The target is an AtuA-like ferredoxin-fold domain-containing protein from bacteria.

Target sequence: MKIKLGSIASSRSGDKGKNTNVGVIFNSQEAYDWSKKYLSSLMVKEYFSDFVKGDVLRYELDNLLSLNFILEDSLGGGGSDSLLNDAQGKTYGQAILLMEIDFPNKLKEYINE

Starting nanobody, numbered sequentially along the chain: QVQLQESGGGLVQAGGSLRLSCAASGITLSFKIGAWYRQTPGKQRERIAIIRGFELTIYVDSVKGRFTISRDDAKNTMYLQMNSLIPEDTAVYYCNLRLVPPDEINNFWGRGTQVTVSS

All structures and binding outcomes here are computed predictions, and none has been measured.

## Step 1: position 29

What happens to binding with serine in place of Leu29 in the binder's CDR1?

Prediction: Binding falls sharply, so the starting design remains the running best. Leu29 has no steady target contact, yet the serine variant cannot be placed reliably on the target. Contacts do not explain this, though the leucine may support the loop's shape.

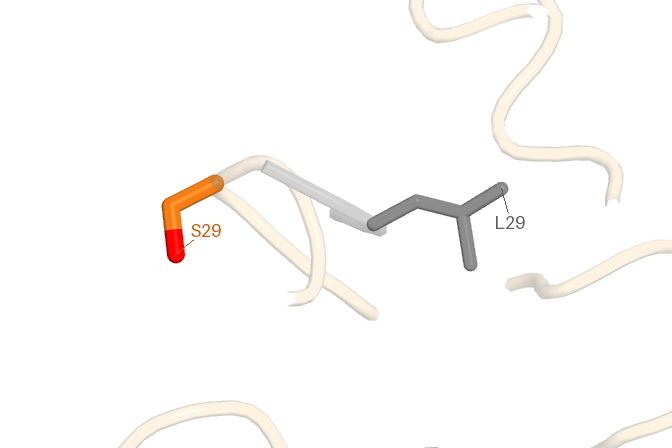
Serine in place of Leu29, overlaid on the earlier pose, with the old side chain gray and the new one orange; target residues, blue in these close-ups, are too distant to appear. These views use one predicted model apiece and draw its polar contacts as dashes; the text counts only contacts that most of the models share.

## Step 2: position 52

Should leucine in place of the binder's Arg52, in CDR2, be avoided?

Prediction: Yes, binding drops steeply, and the edit is discarded. The arginine lies against target Tyr47, hydrogen-bonds to its backbone and forms a salt bridge with target Asp50. Leucine can make neither polar link, which probably explains why no dependable binding pose emerges.

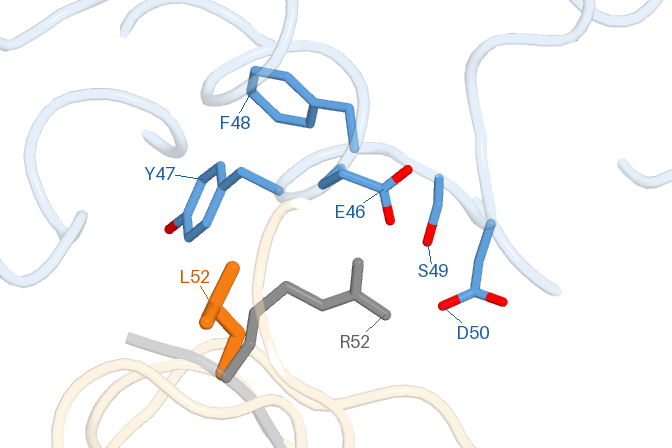
Leucine in place of Arg52, overlaid on the earlier pose near target Tyr47 and Asp50.

## Step 3: positions 56 and 99

Would you expect isoleucine in place of Leu56 (CDR2), with methionine in place of Leu99 (CDR3), to help the binder engage?

Prediction: No, the pair should greatly hinder engagement, and neither edit is kept. Binder Leu56 nestles against target Tyr47, Ala87 and Ala95, while binder Leu99 has no lasting contact. The variant's pose is uncertain. Isoleucine branches closer to the backbone and may fit this hydrophobic patch poorly, but either edit could be responsible.

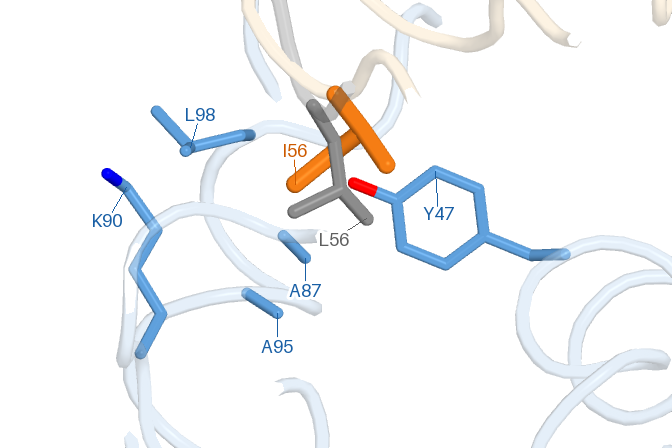
Isoleucine in place of Leu56, near target Tyr47, Ala87 and Ala95.

## Step 4: position 56

How does binding respond to tryptophan in place of the binder's Leu56?

Prediction: It decreases greatly, and leucine stays. The model finds no convincing arrangement for the complex. Tryptophan is hydrophobic too, but the space beside target Tyr47, Ala87 and Ala95 seems to favor leucine's particular size and shape.

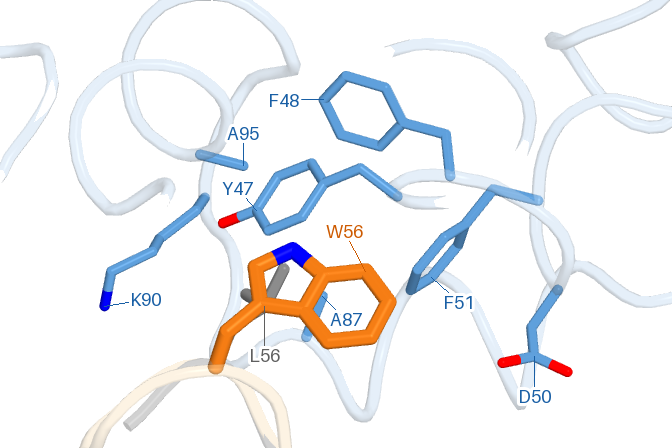
Tryptophan in place of Leu56, overlaid on the earlier pose near target Tyr47, Ala87 and Ala95.

## Step 5: positions 57 and 59

Are leucine in place of Thr57 and glutamine in place of Tyr59, both in the binder's CDR2, best avoided together?

Prediction: Yes, binding drops a long way, and both are set aside. Binder Thr57 hydrogen-bonds to target Gln88, and binder Tyr59 just grazes target Asp86. The variant has no trustworthy pose. Losing threonine's hydroxyl could matter, although the two effects cannot be separated.

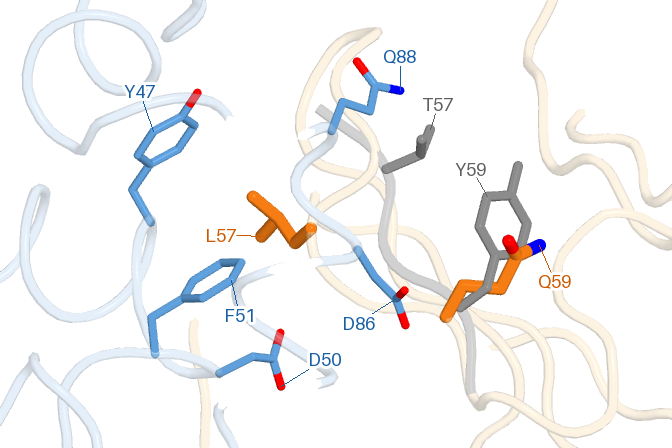
Leucine in place of Thr57 and glutamine in place of Tyr59, overlaid on the earlier pose near target Asp86 and Gln88.

## Step 6: position 50

Would proline in place of the binder's Ile50, in CDR2, help engagement?

Prediction: No, it should hinder it severely, so the running best stands. The isoleucine only brushes target Asp50, too little to explain why the variant cannot be positioned with confidence. Proline restricts the backbone and lacks an amide hydrogen, so it may distort the start of CDR2.

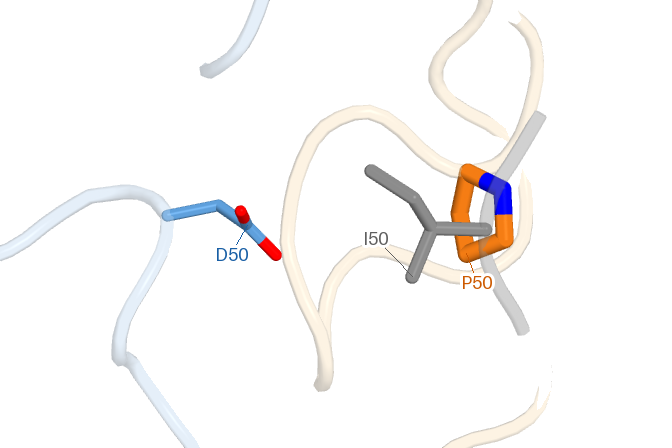
Proline in place of Ile50, overlaid on the earlier pose near target Asp50.

## Step 7: position 54

What happens to binding with leucine in place of the binder's Phe54, in CDR2?

Prediction: Binding weakens greatly, and the edit is dropped. Phe54 rests against target Lys2, Ile3, Lys4, Leu98 and Glu100, and its backbone hydrogen-bonds to that of target Leu98. With leucine, no reliable pose is found. The broad, flat ring probably covers this surface in a way a smaller side chain cannot.

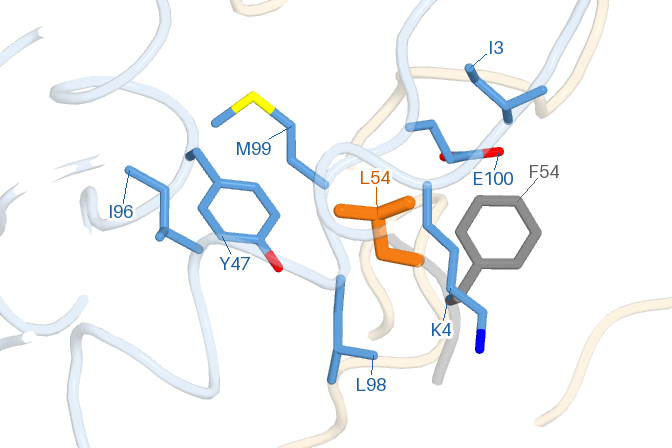
Leucine in place of Phe54, overlaid on the earlier pose near target Ile3, Lys4, Leu98 and Glu100.

## Step 8: positions 50 and 56

Should the binder avoid combining threonine in place of Ile50 with methionine in place of Leu56?

Prediction: Yes, binding falls heavily, and neither edit is retained. The variant's placement is unresolved. Threonine adds polarity where isoleucine skims target Asp50, while methionine brings a longer, more flexible chain to the patch at target Tyr47, Ala87 and Ala95. Either or both could do the damage.

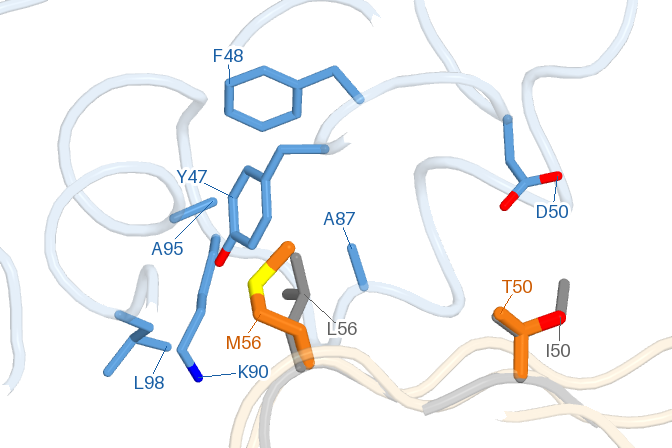
Methionine in place of Leu56 and threonine in place of Ile50, overlaid on the earlier pose near target Tyr47, Asp50, Ala87 and Ala95.

## Step 9: position 52

Would you expect glutamine in place of the binder's Arg52 to help?

Prediction: No, engagement should suffer badly, and arginine stays. Glutamine can donate hydrogen bonds, but it is shorter and uncharged, and the variant lacks a credible pose. Polarity alone seems insufficient to link the backbone of target Tyr47 with the carboxylate of target Asp50.

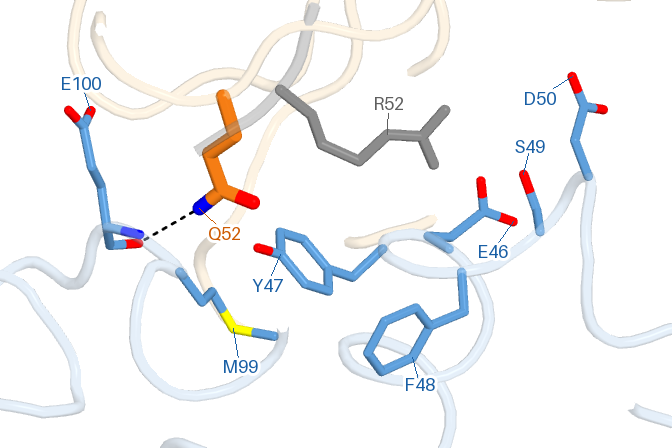
Glutamine in place of Arg52, near target Tyr47 and Asp50.

## Step 10: position 30

How does binding change with aspartate in place of the binder's Ser30, in CDR1?

Prediction: It declines sharply, so the starting design is still the running best. Ser30 sits against target Lys2 and hydrogen-bonds to it. Aspartate might seem a natural partner for lysine, yet the pose becomes uncertain. Repulsion from nearby target Glu100 is one possible cause.

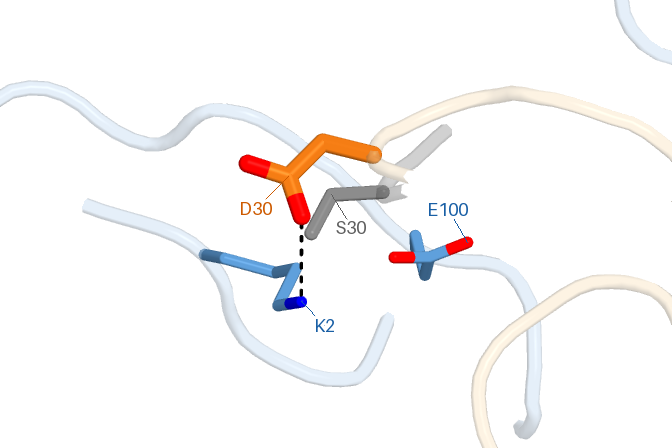
Aspartate in place of Ser30, near target Lys2 and Glu100.

## Step 11: position 101

Should leucine in place of the binder's Pro101, in CDR3, be avoided?

Prediction: No, it boosts binding, and this variant becomes the running best. The proline presses against target Leu42, Met43 and Glu46, whereas leucine only lightly touches target Ser40, Leu42 and Met43.

The new contacts appear elsewhere. Binder Ile33 meets target Glu46, binder Val100 meets target Met43, and binder Ile58 gains target Ala87 while losing target Asp50. Removing the rigid proline may let CDR3 and its neighbors settle into a better fit.

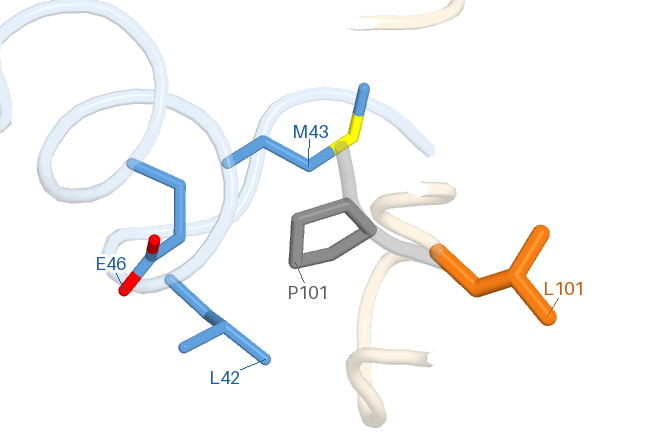
Leucine in place of Pro101, near target Leu42, Met43 and Glu46.

## Step 12: positions 55 and 58

Would glycine in place of Glu55, with phenylalanine in place of Ile58, both in CDR2, help the binder engage?

Prediction: No, engagement seems essentially unaffected, so the running best keeps Leu101 as its only edit. Binder residue 55 grazes target Gln88 either way. Like isoleucine, Phe58 contacts target Phe51 and Asp86, but it trades target Ala87 for Asp50. Binder Phe54 also loses its backbone hydrogen bond to target Leu98. Gains and losses may cancel.

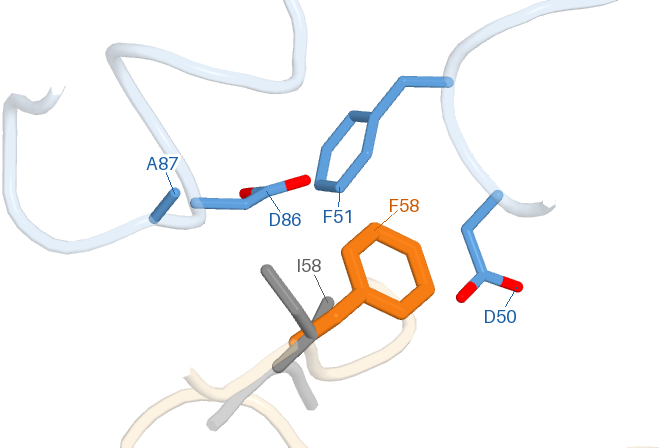
Phenylalanine in place of Ile58, near target Asp50, Phe51, Asp86 and Ala87.

## Step 13: position 52

What happens to binding with asparagine in place of the binder's Arg52?

Prediction: Binding decreases steeply, and the edit is rejected. No well-defined complex emerges. Like leucine and glutamine, asparagine lacks arginine's reach and positive charge, which appear necessary for holding target Tyr47 and Asp50 at once.

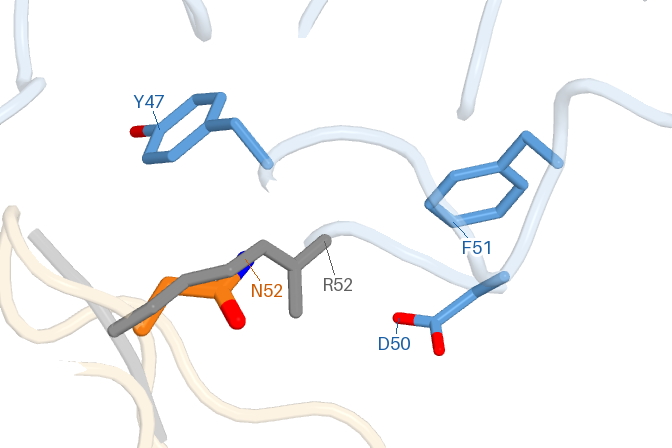
Asparagine in place of Arg52, overlaid on the earlier pose near target Tyr47, Asp50 and Phe51.

## Step 14: position 53

Is serine in place of the binder's Gly53, in CDR2, an edit to avoid?

Prediction: Yes, binding drops greatly, and glycine stays. Gly53 lightly touches target Tyr47, Leu98, Met99 and Glu100. Serine makes firmer contact with target Glu100, but binder Ser30 loses its hydrogen bond to target Lys2, binder Ile33 parts from target Glu46, and binder Phe54 from target Ile3. Even a small side chain here seems to push neighboring contacts apart.

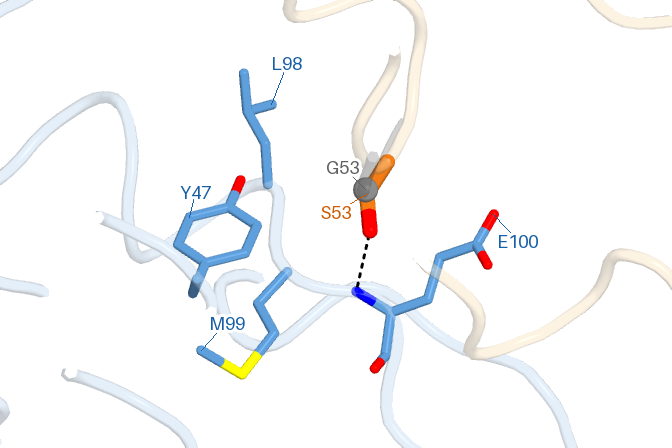
Serine in place of Gly53, near target Tyr47, Leu98, Met99 and Glu100.

## Step 15: positions 58 and 105

Would you expect phenylalanine in place of Ile58 (CDR2), with valine in place of Ile105 (CDR3), to help the binder engage?

Prediction: Yes, it should help, and both edits join Leu101 in the running best. Binder Phe58 again keeps target Phe51 and Asp86 while exchanging target Ala87 for Asp50. Binder Val105 retains isoleucine's contacts with target Leu42 and Glu46.

An aromatic ring plausibly suits target Phe51, and unlike in step 12, binder Phe54 keeps its backbone bond. Neither edit is tested alone, however, so the credit belongs to the pair.

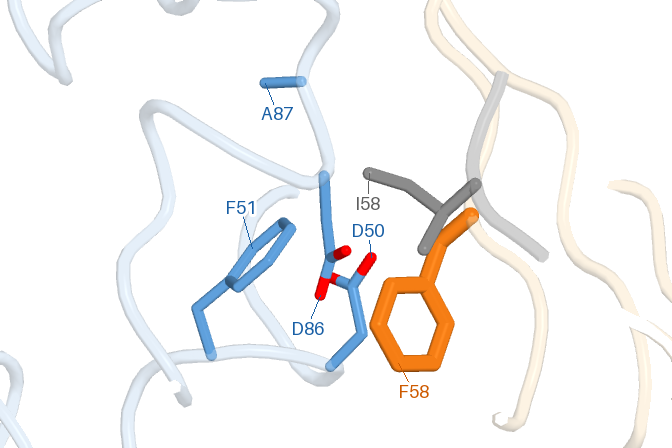
Phenylalanine in place of Ile58, near target Asp50, Phe51, Asp86 and Ala87.

## Step 16: position 52

With Phe58 and Val105 in the binder, what does asparagine in place of Arg52 do to binding?

Prediction: Binding falls sharply again, leaving the running best unchanged. The pose is once more unreliable, suggesting that the newer edits cannot make up for arginine's links to target Tyr47 and Asp50.

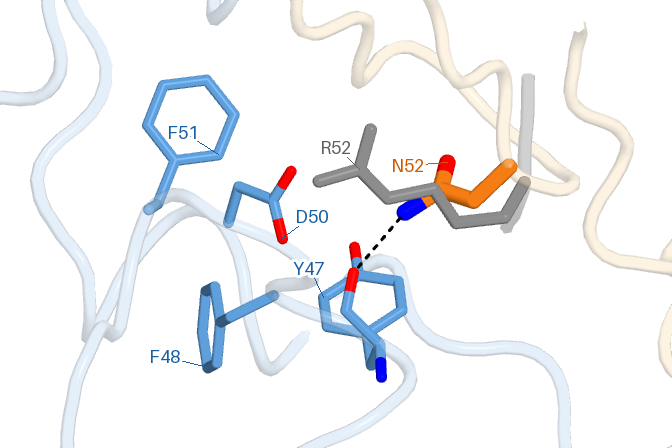
Asparagine in place of Arg52, near target Tyr47, Asp50 and Phe51.

## Step 17: position 54

Should glycine in place of the binder's Phe54 be avoided?

Prediction: Yes, binding drops, and phenylalanine stays. Phe54 now contacts target Ile3, Lys4, Leu98 and Glu100, with a backbone bond to target Leu98. Glycine keeps only a faint touch on target Glu100, again suggesting that the ring matters. The loss is milder than with leucine in step 7, but that edit is made on a different design.

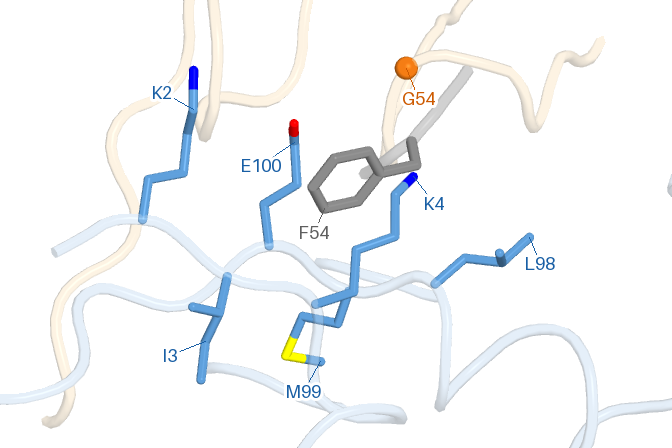
Glycine in place of Phe54, near target Ile3, Lys4, Leu98 and Glu100.

## What the target wants

The best design overall comes from step 15 and carries Phe58, Leu101 and Val105. Its modelled interface is confident, and it is predicted to bind far better than the starting nanobody.

Final sequence: QVQLQESGGGLVQAGGSLRLSCAASGITLSFKIGAWYRQTPGKQRERIAIIRGFELTFYVDSVKGRFTISRDDAKNTMYLQMNSLIPEDTAVYYCNLRLVLPDEVNNFWGRGTQVTVSS

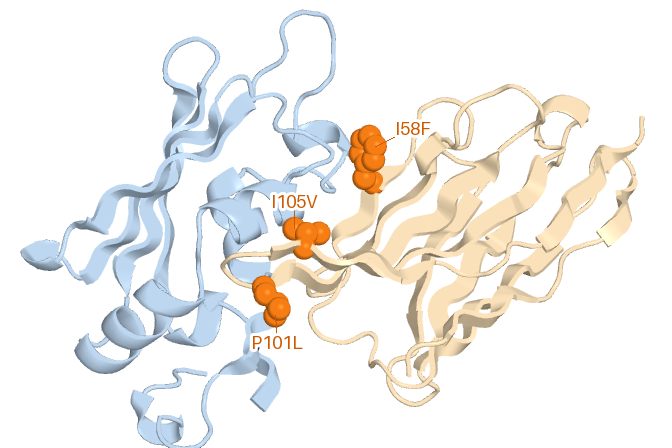
The final complex, with the target pale blue, the binder pale orange and the side chains that differ from the start as orange spheres.

The predictions favor preserving the heart of the binder's CDR2. That means long, positive Arg52 for target Tyr47 and Asp50, glycine at 53 for close approach, aromatic Phe54 over target Ile3, Lys4, Leu98 and Glu100, and leucine at 56 against target Tyr47, Ala87 and Ala95.

Around this core, they favor small, neutral binder Ser30 beside target Lys2. Binder Phe31 contacts target Lys2 and Glu100 through Asp102, and salt bridges join binder Lys64, Arg71, Asp73 and Arg98 to target Asp86, Glu100, Lys2 and Glu46, respectively, though none of these five binder residues is varied.

The predicted gains come from hydrophobic substitutions in the binder: leucine for proline at 101 near target Leu42 and Met43, then Phe58 beside target Phe51 together with Val105 beside target Leu42 and Glu46.

The predictions argue against shorter, uncharged side chains at binder position 52, even a small one at 53, losing the ring at 54, tryptophan at 56, aspartate at 30 and proline at 50. They also favor keeping binder Leu29, a reminder that a residue with no steady target contact can still matter.